Mutating a minibinder against bacterial sigma-24

The target was the bacterial RNA polymerase subunit sigma-24.

Target sequence: MRDISVREDHFRLLYDAHFDAVLGFALRRTDRPEDAADVTAETFLVAWRRLAHVPDGEAARPWLYGVARRTLANQRRGDGRRAALGDRLRQQLAHAVADLADEVAHRADVSAAMQRLSARDEEVLQLHLWEGLEAREIGEVLGLPGTVVRPRLSRARARLRELLGNDPPPAGHLPGEPVPTSPKEELR

Starting binder: MDEERAVKIMLKLLREKVDKNPKKGLIFNLVLYFLAKKSGNPKSLREAEEDISFFLKKFIEELKK

In silico complex, binder last:
Amino acid sequence: MRDISVREDHFRLLYDAHFDAVLGFALRRTDRPEDAADVTAETFLVAWRRLAHVPDGEAARPWLYGVARRTLANQRRGDGRRAALGDRLRQQLAHAVADLADEVAHRADVSAAMQRLSARDEEVLQLHLWEGLEAREIGEVLGLPGTVVRPRLSRARARLRELLGNDPPPAGHLPGEPVPTSPKEELR
Amino acid sequence: MDEERAVKIMLKLLREKVDKNPKKGLIFNLVLYFLAKKSGNPKSLREAEEDISFFLKKFIEELKK
């Protein structure tokens, strides 16, 4: 009895604290809003099933992003989801998604430059720039040691700087936000 | 089966988010719809479909203001 109530409270706090972040992660990486919703739903179902394995504190978010990333990979590999959303509902959702898409808008020149990078470099940069993760946390998402991620991130940022002709935006910069005029500390 | 409780918790929390930002409410309830489908619980699926219908009507009414 007590374990079930404690488990539910823990899940509620986890869900409330991280729902928007996981949904944003999925929306930035999917074309259709129903796909992002599916990824978000599966991510939290996995978290419920494996709640004892979810790290405490700040490490919970990279863990959840790792689940979402794997769920996205499975979805992309499995094209044509079995549970199709009805046509009428899909049409009506298009209006609501337009407003949500404004919150995850991207800066066109940065996004275009990222697409010219290798998939590996692009992914590391997205996790750093959009989700605000540092190398250790990126390693938790990707299942890689920080010693592998740090030089990869450094090279990817340098390549992005060359493509842009200026400093990349700071970590946590969401697409569509103004780029700060701060010093080039990140490139050193 | 065990996931039915998780769906109820998430539904309650997402209803609170809809009240704060009605424009996001429909996409939030879409998350609940896919949760209900994945659980395989027919009662949870019917609840999620009813909630989507309810919040869609509410959302359309807000757009007309």

All structures and binding changes here came from computer prediction, not measurement.

The first candidate carried Glu3→Arg and Arg5→Glu in binder helix 1. Glu3 had formed a salt bridge with target Arg49, while Arg5 only grazed target Glu8. If I had to sum up the prediction briefly, it'd be much worse. No reliable bound structure emerged. Repulsion between the new Glu5 and target Glu8 may have contributed, but the two charge reversals couldn't be separated.

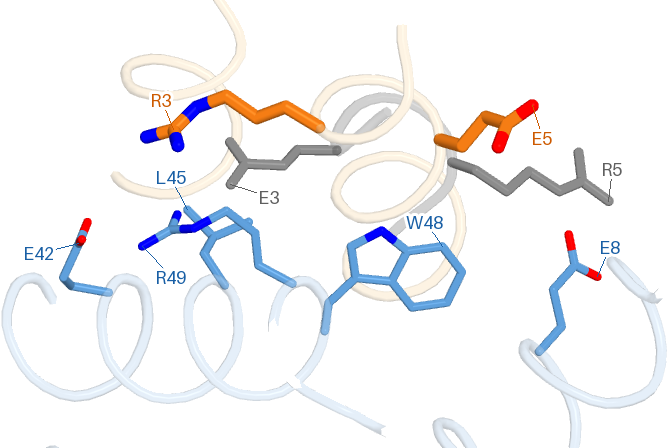
Glu3→Arg and Arg5→Glu near target Glu8, Trp48 and Arg49, with old side chains gray, new ones orange and target residues blue. The close-ups each come from a single predicted structure, whose polar contacts are dashed; a bond that most other predictions lack is treated as absent in the text.

Next came Lys17→Arg in helix 1 and Leu26→Pro in helix 2. Lys17 had bridged to target Asp16 and Asp20 and leaned on Phe19; Leu26 touched target Leu93 and Ala96. Bottom line: greatly improved predicted binding, making this the template. Arg17 kept those contacts and added a hydrogen bond to the Asp16 backbone, while Pro26 met target Ala96, Val97 and Leu100. Arginine's extra hydrogen-bond donors, proline's compact nonpolar ring, or both could have helped.

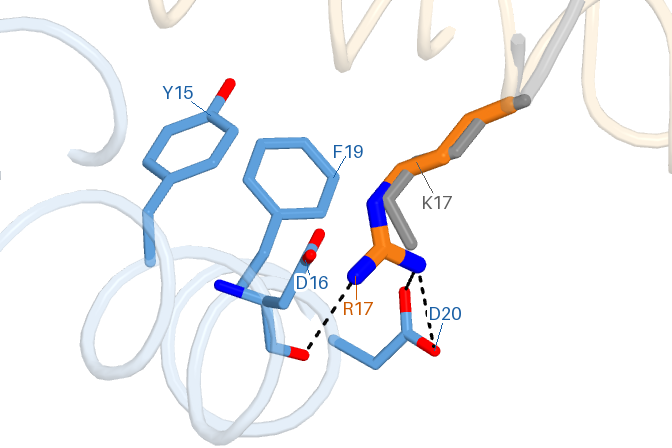
Lys17→Arg beside target Asp16, Phe19 and Asp20.

The third candidate combined Glu3→Ser with Leu30→Phe. Glu3 still paired with target Arg49, and Leu30, in helix 2, nestled among target Pro33, Glu34, Arg90, Leu93 and Ala94. Here is the call: predicted binding was sharply down. Ser3 hardly reached the target, and Phe30 traded Arg90 and Ala94 for Ala37 and Leu85. Neighboring binder residues lost contacts too, suggesting that the ring pushed helix 2 out of position.

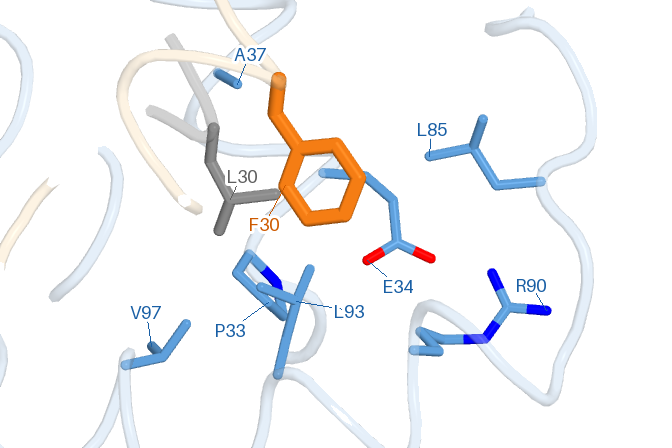
Leu30→Phe among target Pro33, Glu34, Arg90 and Leu93.

Glu3→Trp was then paired with Tyr33→His. Besides Glu3's bridge to target Arg49, this involved a helix 2 tyrosine that hydrogen-bonded to target Asp87 and rested on Arg90. In short, the prediction was far worse, with no trustworthy pose. The shorter histidine may have failed to reach Asp87, though the bulky tryptophan could also have mattered.

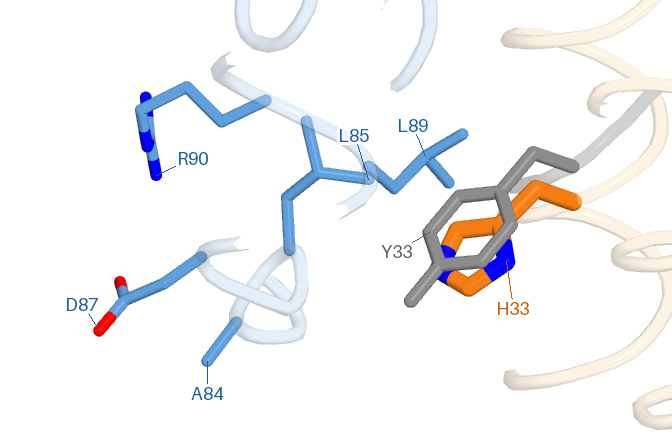
Tyr33→His near target Asp87 and Arg90.

Val31→Phe and Phe34→Arg both altered helix 2. Val31 had sat against target Phe19, Ala37 and Thr40, and Phe34 lay across target Glu34, Ala37, Asp38 and Arg90. The upshot was much poorer predicted binding. Phe31 added target Ala41; Arg34 gained a salt bridge to Asp38 but lost Arg90 and approached the like-charged Arg82. Crowding at 31 or repulsion at 34 probably outweighed the new bridge.

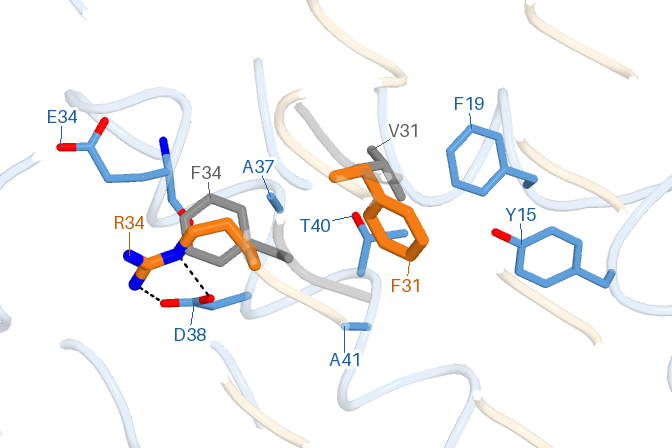
Val31→Phe and Phe34→Arg against target Phe19, Ala37, Asp38 and Thr40.

The sixth candidate had Glu3→Phe and Arg17→Met, replacing the charged partners of target Arg49 and of target Asp16 and Asp20, respectively. The call: predicted binding was steeply down. Phe3 touched target Leu45, and Met17 touched target Tyr15 and Phe19. Methionine has no charge to offer the aspartates, which likely cost more than the nonpolar contacts returned.

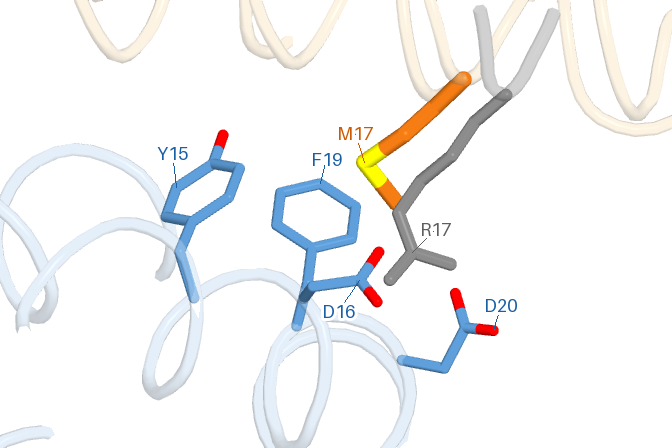
Arg17→Met beside target Tyr15, Asp16, Phe19 and Asp20.

Then came Ile9→Val with Tyr33→Glu. Ile9, in helix 1, had contacted target Glu8 and Arg12, and Tyr33 held target Asp87 and Arg90. Summed up, the prediction was much worse, and the binder couldn't be placed with confidence. Glutamate would have put negative charge beside Asp87, a plausible cause, while valine offered less packing surface.

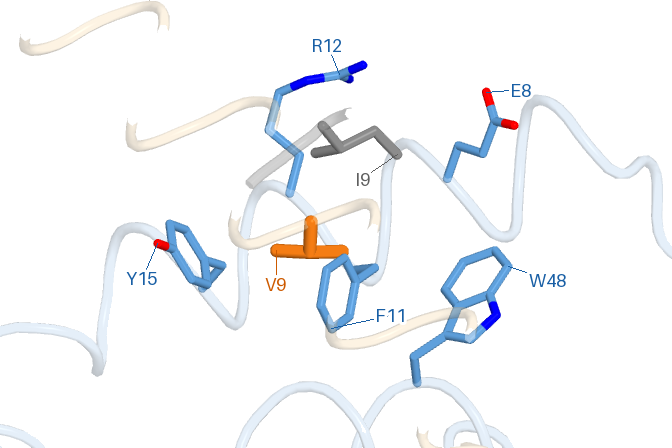
Ile9→Val, overlaid on the template's pose, near target Glu8, Phe11 and Arg12.

The eighth candidate joined Glu3→Arg to Met10→Gln. Glu3 had its bridge to target Arg49, and Met10, in helix 1, touched target Phe11, Tyr15 and Leu45. Bottom line: improved predicted binding, so this became the template. Arg3 made no lasting contact, and Gln10 kept Phe11 and Tyr15 while exchanging Leu45 for Phe44. Binder Arg5 and Ile9 now reached target Trp48, although Arg17 lost its bridge to Asp16. Helix 1 may have settled more favorably, but neither mutation could be credited alone. Evidently the Arg49 bridge was dispensable here.

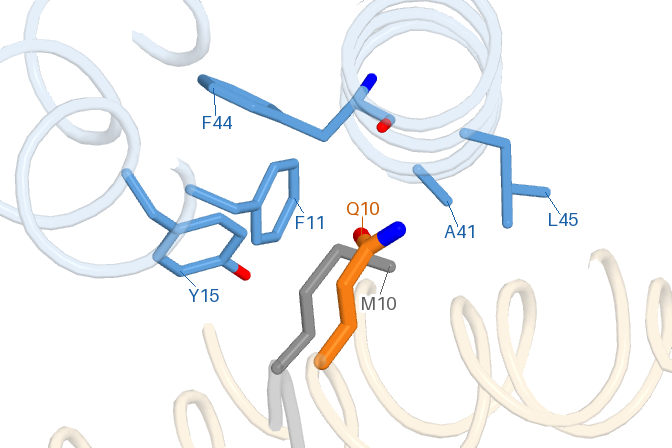
Met10→Gln among target Phe11, Tyr15, Phe44 and Leu45.

Leu13→Phe and Val31→Ile followed. Leu13, in helix 1, had covered target Phe11, Arg12 and Tyr15, and Val31 met target Phe19, Ala37, Thr40 and Ala41. Here the call was predicted binding far down. Phe13 shifted toward target Asp16 and Phe19, Ile31 added target Leu23, and binder Arg17 lost its hydrogen bond to the Asp16 backbone. The combined bulk may have disturbed how the helices sat.

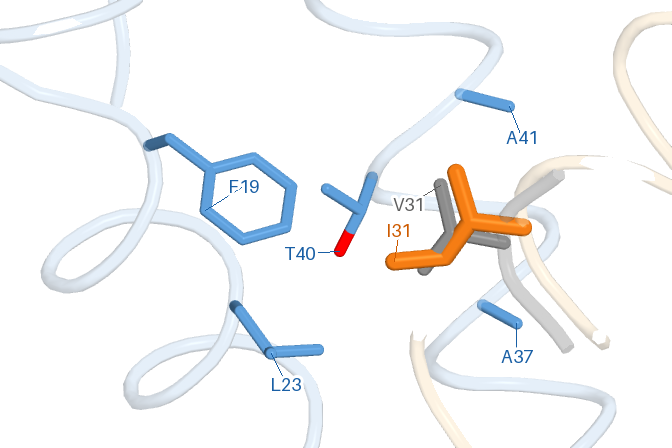
Val31→Ile among target Phe19, Leu23, Ala37, Thr40 and Ala41.

The tenth candidate carried Ile9→Leu and Ser39→Gly. Ile9 now lay against target Glu8, Phe11 and Trp48, whereas Ser39, in helix 2, had no consistent target partner. Put briefly, the prediction was far worse. Leu9 kept the same partners and Gly39 made none, yet binder helix 3 lost contacts with target Leu89 and Leu93. Glycine tends to destabilize helices, so it may have loosened the fold.

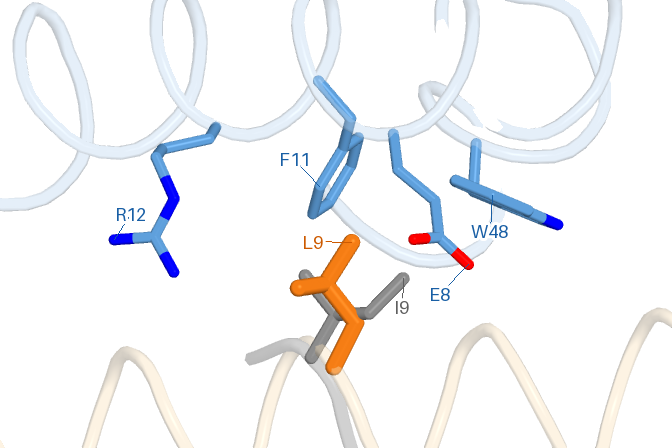
Ile9→Leu beside target Glu8, Phe11 and Trp48.

Val31→Ile returned with Lys37→Leu, also in helix 2. Val31 occupied its spot by target Phe19 and Ala37, and Lys37 only brushed target Ala84. The bottom line was much poorer predicted binding. Ile31 again reached target Leu23, and Leu37 found no steady partner. Binder Arg17 exchanged its backbone hydrogen bond for a salt bridge with target Asp16. These small shifts didn't explain so large a drop.

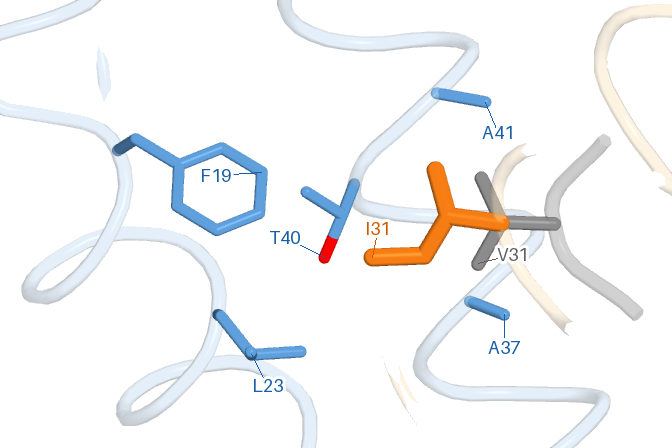
Val31→Ile near target Phe19, Leu23 and Ala37.

Another candidate combined Ile9→Leu, at the contact with target Glu8, Phe11 and Trp48, and Val31→Ile, at the contact with target Phe19, Ala37, Thr40 and Ala41. My call from the model: binding was sharply down. Leu9 kept its partners, Ile31 added Leu23, and binder Ile27 gained target Pro33 and Leu100. More contacts brought no benefit. Ile31 was now common to three large losses, suggesting that even one extra carbon was too much there.

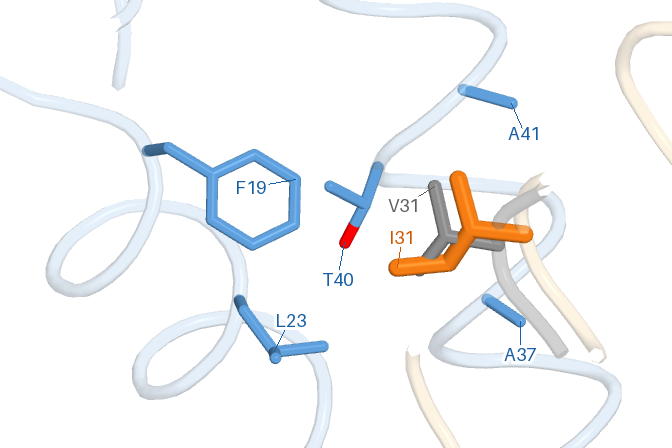
Val31→Ile against target Phe19, Thr40 and Ala41.

Ile9→Leu was next paired with Leu13→Phe. The old residues shared target Phe11, with Ile9 also touching Glu8 and Trp48, and Leu13 touching Arg12 and Tyr15. In a word, the prediction was neutral, and the template stayed. Leu9 let go of Phe11, while Phe13 retained all of leucine's partners. Unless the two compensated for each other, this pointed to Gly39 and Ile31 as the likelier causes of the earlier losses involving them.

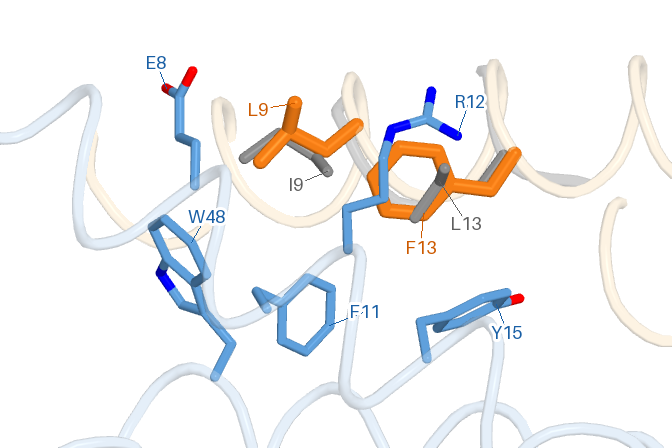
Ile9→Leu and Leu13→Phe beside target Glu8, Phe11, Arg12, Tyr15 and Trp48.

Gln10→Met came with Val31→Leu. Gln10 had rested against target Phe11, Tyr15 and Phe44, and Val31 against target Phe19, Ala37, Thr40 and Ala41. Bottom line: far poorer predicted binding, without a dependable pose. Earlier templates had docked with Met10, so I suspected the larger residue at 31, though the reversion may have contributed.

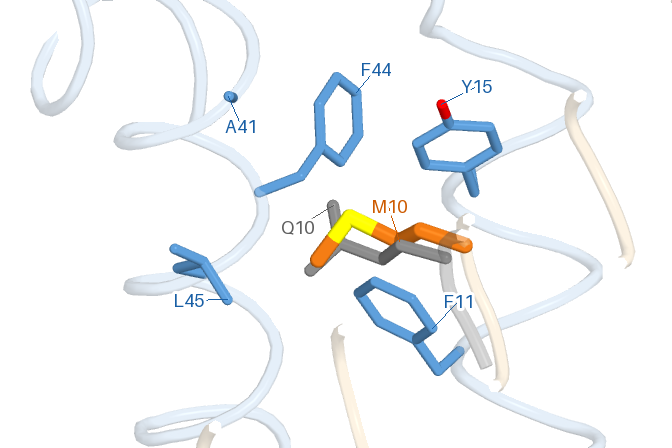
Gln10→Met near target Phe11, Tyr15 and Phe44.

The fifteenth candidate had Arg17→Asn and Ile27→Thr. Arg17 had engaged the target's Asp16 backbone, Phe19 and Asp20, while Ile27, in helix 2, touched target Leu23 and Val97. The call: predicted binding was heavily down. The model found no convincing complex. Asparagine lacks arginine's reach and charge, and threonine brings a hydroxyl to a nonpolar patch, so either could have been responsible.

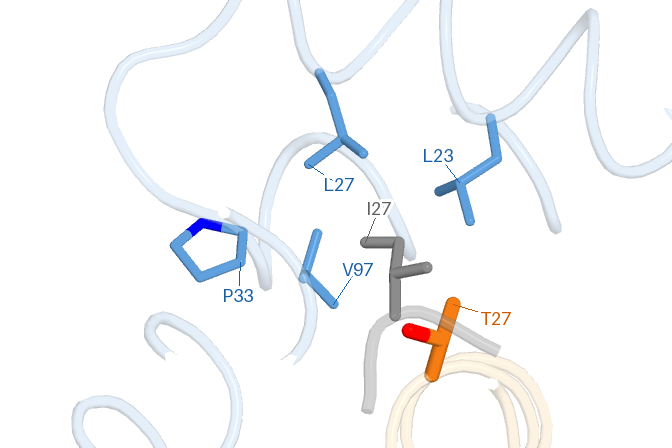
Ile27→Thr near target Leu23 and Val97.

The best design overall was the eighth candidate, carrying Glu3→Arg, Met10→Gln, Lys17→Arg and Leu26→Pro. Its modelled interface was confident, and its predicted binding was far better than the starting binder's.

Final binder: MDRERAVKIQLKLLRERVDKNPKKGPIFNLVLYFLAKKSGNPKSLREAEEDISFFLKKFIEELKK

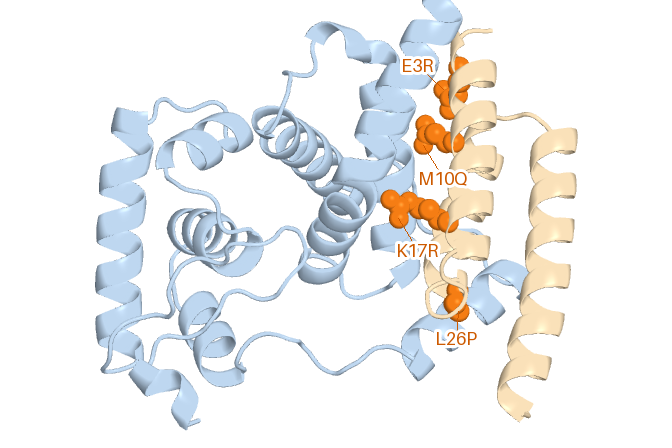
The final complex, with the target pale blue, the binder pale orange and the mutated side chains as orange spheres.

Although mutations always came in pairs, the predictions favored a recognizable pattern. In binder helix 1, that meant hydrophobic residues at 9 and 13 and glutamine at 10, covering target Phe11, Tyr15, Phe44 and Trp48, plus a long, positive side chain at 17 for target Asp16 and Asp20. Position 3 didn't need to pair with target Arg49.

In helix 2, they favored compact nonpolar residues: Pro26 and Ile27 by target Val97, Leu30 between target Pro33 and Leu93, and especially Val31 against target Phe19, Ala37 and Thr40. Aromatic Tyr33 and Phe34 flanked target Arg90, with the tyrosine hydrogen-bonding to Asp87. Binder Lys38's bridges to target Asp38 and Glu42, and helix 3's contacts around target Leu89 and Leu93, were never tested directly.

The predictions argued against anything larger than valine at 31 and, more tentatively, against a ring at 30, a neutral residue at 17, replacing the aromatics at 33 and 34, or glycine at 39.